# Changing a minibinder against Limosilactobacillus MmcQ

The target is the MmcQ protein from Limosilactobacillus.

Target sequence: MDKAAILKLVAEKYNTQPEAVFKKYPDYKVLRHQRNRKWYGLLMDVTGDKLGLADQAEHAVLNVKLDPEQVAILQKAAGFLLAYHMNKQYWLSILIDQVSDQQIESLLDQSYRLTE

Starting binder sequence: MSKEEELKEFIKEMDELMEKFLEIVKENKNASPKEALKILKEYRKEMKKILKSFPGMEEDDYDSFFWEFYQKVFGYYDESYFDEFDKYFN

This is the structural model for those sequences.
């Protein structure tokens, strides 16, 4: 799943209008609830060296909020990383080109439900 | 106050606090990593003070405001500053 597909999914499923709120990173998109302003996702491009990977390529990264037990399990799995620049107990980074569409959709839904 | 009214007032306080602290960061662009960390710590301290005035709210209700501020500060300091910030917050 690419970034455009994620933005389309959250617009259609959750009526989310992704927000560009960072002047330095205008392509970062915040996914949040309108009522309470809580984030359920953050979509970014990050170079591999900043992610602790052995490359300098840009990676599409989706941060989601999950139950701490699930974060602890998934952070050990392929395609998942310790949360980039967010709390590592409650947030998880997803390399969206390395995780199945079905799993990304499931984790987004869990994050959305956890934060409503 | 209803829970929805309390939430609206809480959000207003959090928005105002973020604006105040973003101005402090703009005024302190030459801060060392440790001085910049103190600004983030003071922001979180002020968020906790505001929370005490809203009995229906919890720390989870301001978490996203903290991360928004945290990421916006990224626009004012070298990325190496976040090594210091992450040690404390993450």

Binding was never measured here; all structures and effects come from a model that predicts structure.

## Helices 1 and 3 and the target's basic patch

E4R with E68K: keep or toss, going by predicted binding?

Result: Toss; predicted binding worsens greatly. In the starting design, the first incumbent, Glu4 forms a salt bridge with the target's Arg35, while Glu68 forms one with the target's Arg32 and rests on its Trp39. The model cannot place the mutant with confidence, plausibly because both new positive charges would face arginines.

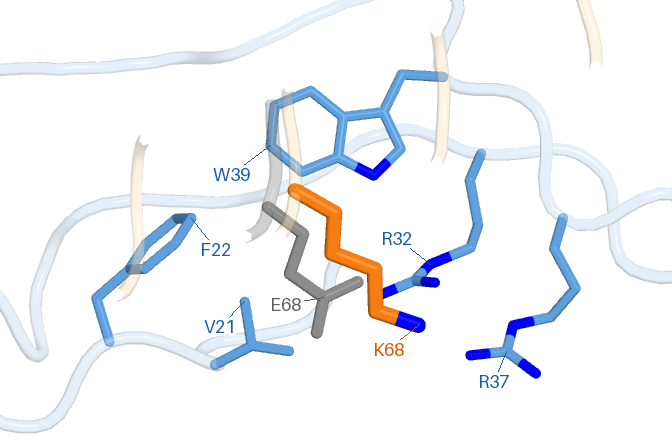
E68K, with the mutant laid onto the earlier pose near target Arg32, Arg37 and Trp39; old side chains are gray, new ones orange and target residues blue. Only one of the repeated predictions is pictured each time, with dashes for its possible hydrogen bonds; the text goes by what most predictions agree on, which may be fewer bonds.

Does D61W with S64W bring about stronger predicted binding than the incumbent's?

Result: No, predicted binding weakens. The binder's Asp61 had paired with target Lys38; tryptophan only leans on it. Ser64 had nestled against target Lys38 and Trp39, hydrogen-bonding to the latter's backbone. Trp64 reaches more of the target but forfeits that bond, and helix 1 loses touch with target Arg35. Bulk seems a poor substitute for these polar links.

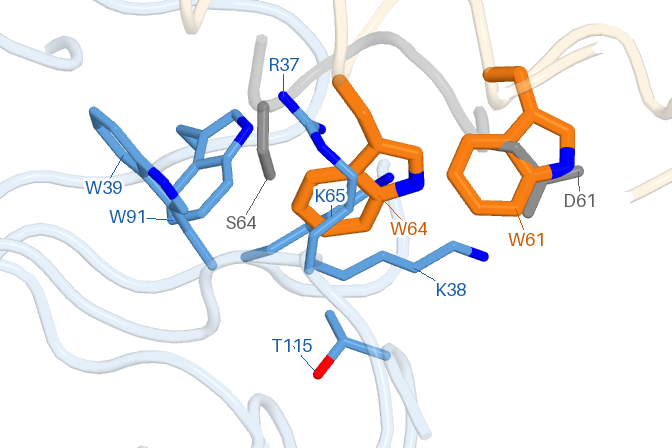
S64W and D61W beside target Lys38, Trp39, Lys65 and Trp91.

Is the F65M, E68I mutant expected to bind less or more avidly than the incumbent?

Result: Far less avidly, the model predicts. No reliable bound arrangement emerges. The binder gives up Phe65, whose ring lay against target Arg37, and the charge that paired with target Arg32. Either loss could be responsible.

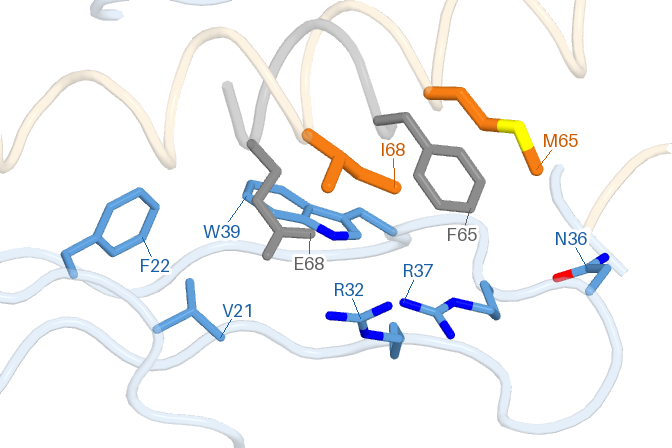
E68I and F65M near target Arg32, Arg37 and Trp39.

Is the E4M, F74Y mutant predicted to strengthen or weaken binding?

Result: Predicted to weaken it. Met4 touches target Arg35 but cannot form a salt bridge. Tyr74 keeps phenylalanine's contacts with target Tyr25 and His85, yet its backbone no longer hydrogen-bonds to target Lys24. The binder's Glu79 also loses its bond to target Tyr84, so the cost may be shared.

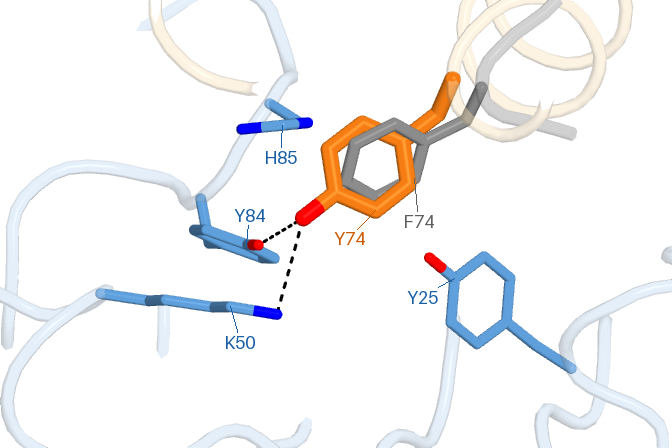
F74Y with target Tyr25, Lys50, Tyr84 and His85.

How does F65E with K72F change predicted affinity?

Result: It probably lowers it sharply. The model finds no dependable placement. Glutamate might seem a natural partner for target Arg37, but this is another setback in which the Phe65 ring is removed. The binder's Lys72, which lay against target Val21 and Phe22, changes too, so the cause remains open.

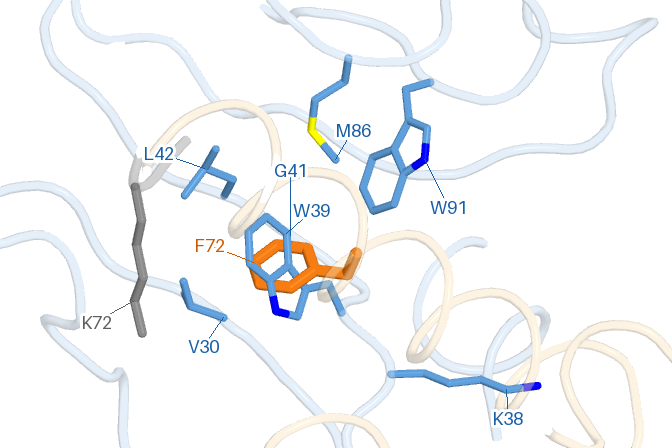
K72F, with the mutant laid onto the earlier pose and target Lys38, Trp39, Leu42 and Met86 drawn.

## Helices 3 and 4 and the target's loops

D63L with N90I: keep or toss, on the predictions?

Result: Toss; computed binding worsens. The binder's Asp63 had paired with target Lys65, whereas leucine finds no lasting partner. Ile90 spreads along target His85 through Lys88 but lacks Asn90's hydrogen bond to the backbone of target Asn87. Again, extra nonpolar contact appears not to repay lost polar links.

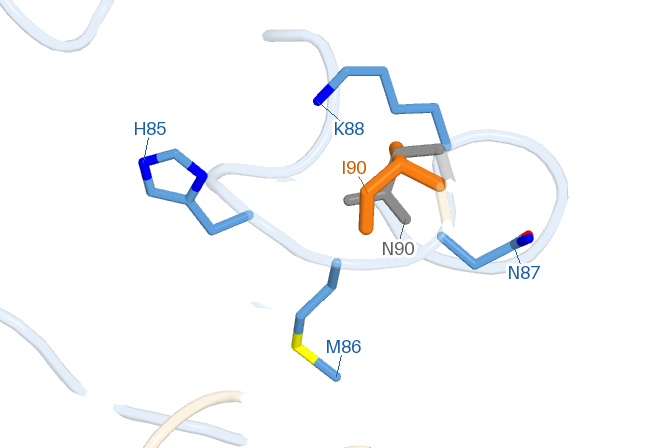
N90I beside target His85, Met86, Asn87 and Lys88.

Does W67N with E79D give stronger predicted binding than the incumbent's?

Result: Yes, stronger binding is predicted, and this mutant becomes the incumbent. Asn67 still touches target Trp39 and Met86, dropping tryptophan's contact with Asn87. The shorter Asp79 keeps the salt bridge to target Lys50, adds one to Lys24, and hydrogen-bonds to Tyr25 instead of Tyr84. An acid held between two lysines may explain the gain, which comes despite lost salt bridges at the binder's Asp60 and Asp61, but neither change is tested alone.

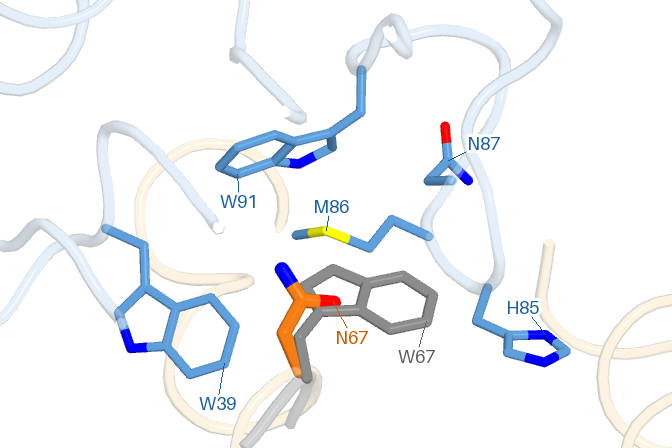
W67N near target Trp39, Met86 and Asn87.

Would you expect the F74M, G75Y mutant to bind less or more avidly than the incumbent?

Result: More avidly, by prediction; both changes carry forward. Met74 stays on target Tyr25, leaves His85, and makes a backbone hydrogen bond to Lys24. Gly75 only grazed target Lys24, whereas Tyr75 lies against Lys23, and a ring can pack well along a lysine's hydrocarbon stem. The salt bridges of the binder's Asp60 and Asp61 also return.

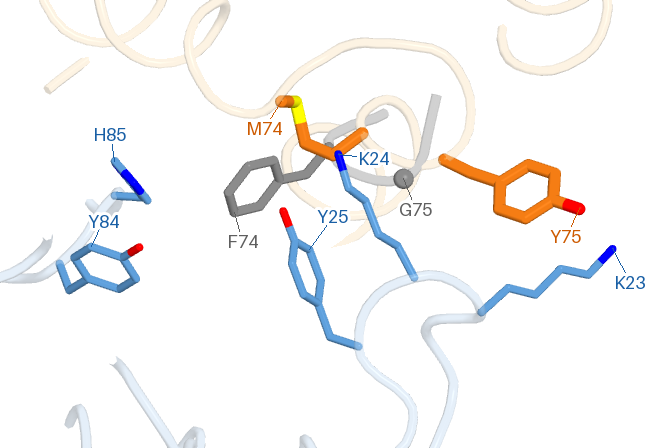
F74M and G75Y with target Lys23, Lys24, Tyr25 and His85.

Is the E4N, Y75F mutant predicted to strengthen or weaken binding?

Result: Predicted to weaken it. Asn4 loses the salt bridge to target Arg35 and makes no stable contact in its place. Phe75 still meets target Lys23 and adds Lys24. The contacts therefore point toward the missing charge, though tyrosine's hydroxyl may matter too.

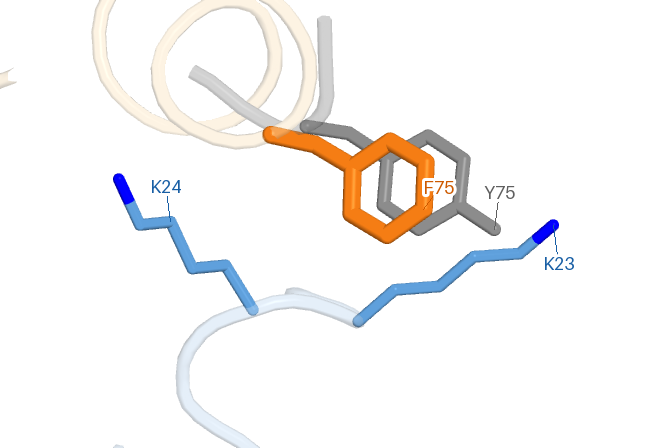
Y75F beside target Lys23 and Lys24.

## The middle of helix 3 and the target's aromatic patch

How does M18Q with Q71F change predicted affinity?

Result: It probably raises it, making this the new incumbent. Binder position 18 has no persistent target contact before or after. Gln71 rested only on target Phe22, while Phe71 also reaches Tyr28, Leu42, His85 and Met86. Filling this largely aromatic and nonpolar pocket is the likely benefit, although M18Q is not separately tested.

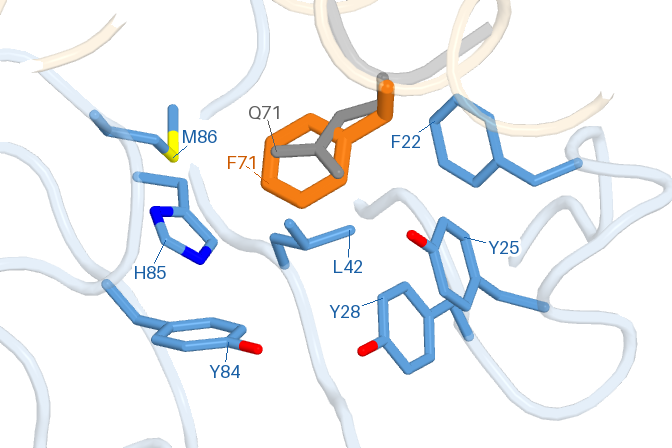
Q71F among target Phe22, Tyr28, Leu42, His85 and Met86.

S64I with F71S: keep or toss, as modelled?

Result: Toss; modelled binding worsens greatly. Ser71 retains only target Phe22, leaving the pocket mostly empty. Ile64 still touches target Lys38 and Trp39 but has no hydroxyl to bond to the Trp39 backbone. Both losses may contribute.

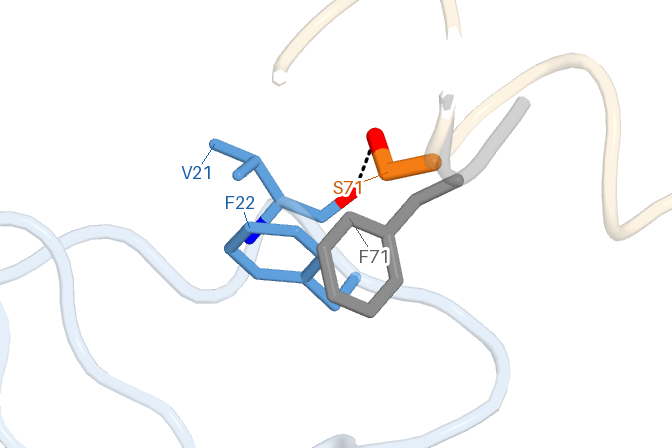
F71S near target Val21 and Phe22, with the old binder laid onto the new pose.

Does S64N with F71V bring stronger predicted binding than the incumbent's?

Result: No, predicted binding weakens greatly. Asn64 is polar, yet it too misses the bond to the backbone of target Trp39, suggesting that serine's size and geometry matter. Val71 is nonpolar but short, touching only target Phe22 and Tyr25.

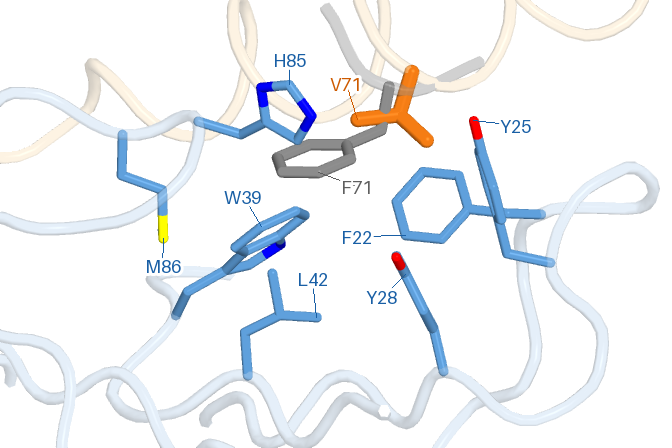
F71V with target Phe22, Tyr25, Tyr28, Leu42, His85 and Met86.

## Around the target's Tyr25, His85 and Trp39

Should the Y75I, D79N mutant bind less or more avidly than the incumbent, according to the model?

Result: Less avidly, in the prediction. Ile75 keeps target Lys23 but loses Lys24. Asn79 resembles aspartate without its charge: the salt bridges to target Lys24 and Lys50 vanish, and it hydrogen-bonds to Tyr84 and His85 instead of Tyr25. Neutral bonds seem not to replace the ion pairs.

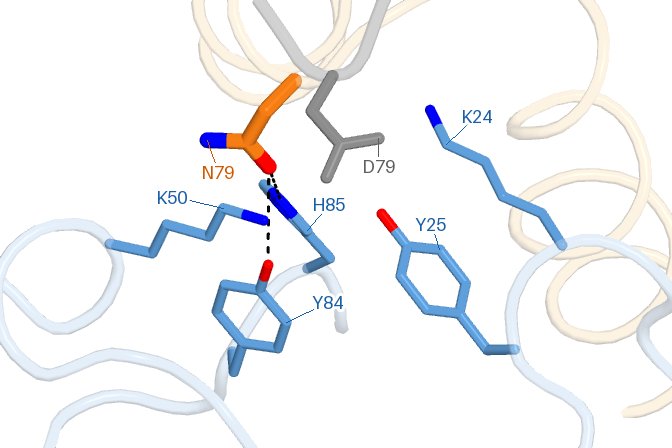
D79N among target Lys24, Tyr25, Lys50, Tyr84 and His85.

Is the F71L, F82Y mutant predicted to strengthen or weaken binding?

Result: Predicted to weaken it. Leu71 keeps target Phe22 and His85 and gains Trp39, but misses Tyr28, Leu42 and Met86. Tyr82 stays on target His85, bonds to its backbone and touches Tyr84, while the binder's Asp79 and Asp86 lose their bonds to target Tyr25 and His85, respectively. A less fully occupied pocket is one plausible cause.

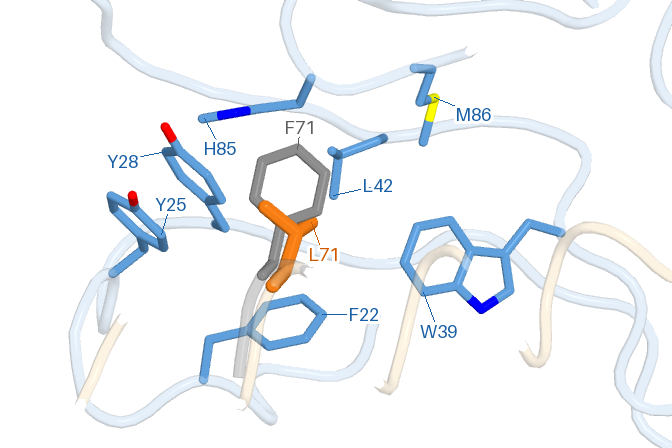
F71L with target Phe22, Tyr28, Trp39, Leu42, His85 and Met86.

How does M74E with F82I change predicted affinity?

Result: It probably lowers it substantially. Glu74 keeps methionine's contacts and adds hydrogen bonds to target Tyr25 and His85, but the binder's Asp79 loses target Lys24 and Tyr25. The new acid may compete with Asp79. Ile82 still touches target His85, though without a ring to set against it.

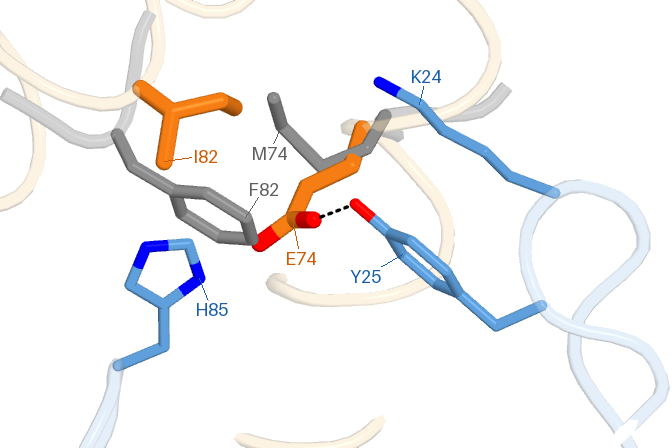
M74E and F82I beside target Lys24, Tyr25 and His85.

L7E with E68V: keep or toss, by computed binding?

Result: Toss; predicted binding worsens. Leu7 lay against target Arg35 and Asn36; Glu7 keeps Asn36 and forms a salt bridge with Arg35. Val68 stays on target Trp39 but cannot pair with Arg32. Every mutant lacking Glu68 has fallen behind, which suggests its salt bridge matters, though each carries another change.

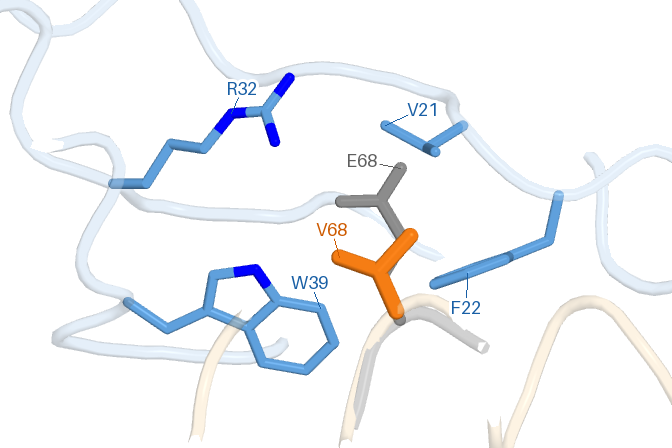
E68V near target Phe22, Arg32 and Trp39.

Does N67K with D79H yield stronger predicted binding than the incumbent's?

Result: No, predicted binding weakens. Lys67 keeps target Trp39 and Met86 and adds Trp91, but brings positive charge to an already basic surface. His79 merely rests on target Lys50 and His85, without aspartate's salt bridges or its bond to Tyr25. As with D79N, the missing acid is a likely cost.

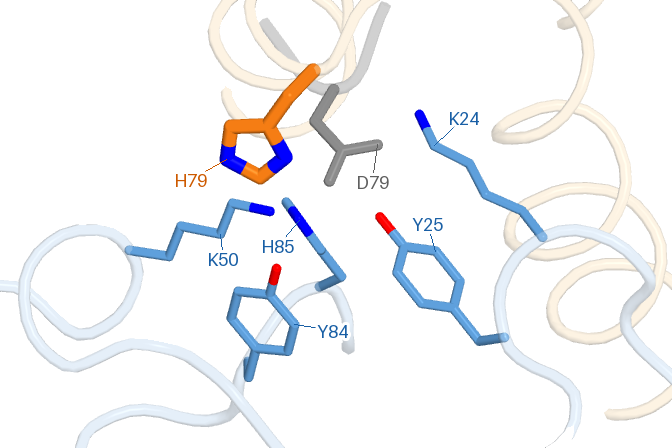
D79H among target Lys24, Tyr25, Lys50, Tyr84 and His85.

## What the target wants

The best design carries M18Q, W67N, Q71F, F74M, G75Y and E79D. It is predicted to bind far better than the starting design, with a confidently modelled interface.

Final binder sequence: MSKEEELKEFIKEMDELQEKFLEIVKENKNASPKEALKILKEYRKEMKKILKSFPGMEEDDYDSFFNEFYFKVMYYYDDSYFDEFDKYFN

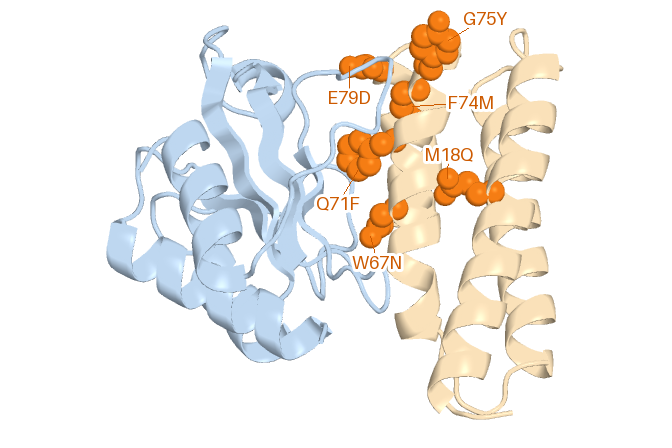
The whole final complex, with the target pale blue, the binder pale orange and side chains that differ from the start as orange spheres.

Since changes came in pairs, preferences at single positions are inferences. The predictions favor an acidic binder face around an aromatic anchor. Phe71 fills the target pocket formed by Phe22, Tyr28, Leu42, His85 and Met86. The binder's Glu68 pairs with target Arg32, Asp79 with Lys24 and Lys50, Asp60 with Lys38 and Lys65, Asp61 with Lys38, and Asp15 with Arg37. Glu4 also seems worth keeping, although its salt bridge is absent from the final model.

The predictions also favor a small serine at binder position 64, bonding to the target's Trp39 backbone, and a modest, neutral Asn67 beside that ring. Binder Met74 covers target Tyr25, Tyr75 lies along Lys23 and Lys24, Phe65 rests on Arg37, and Phe82 on His85, while Leu7 and Ile11 pack against target Arg35 through Arg37.

They argue against neutralizing or reversing the binder's paired acids, enlarging Ser64, shrinking Phe71, or putting another acid at position 74. Extra contacts do not assure better predicted binding when they cost a well-placed salt bridge or hydrogen bond.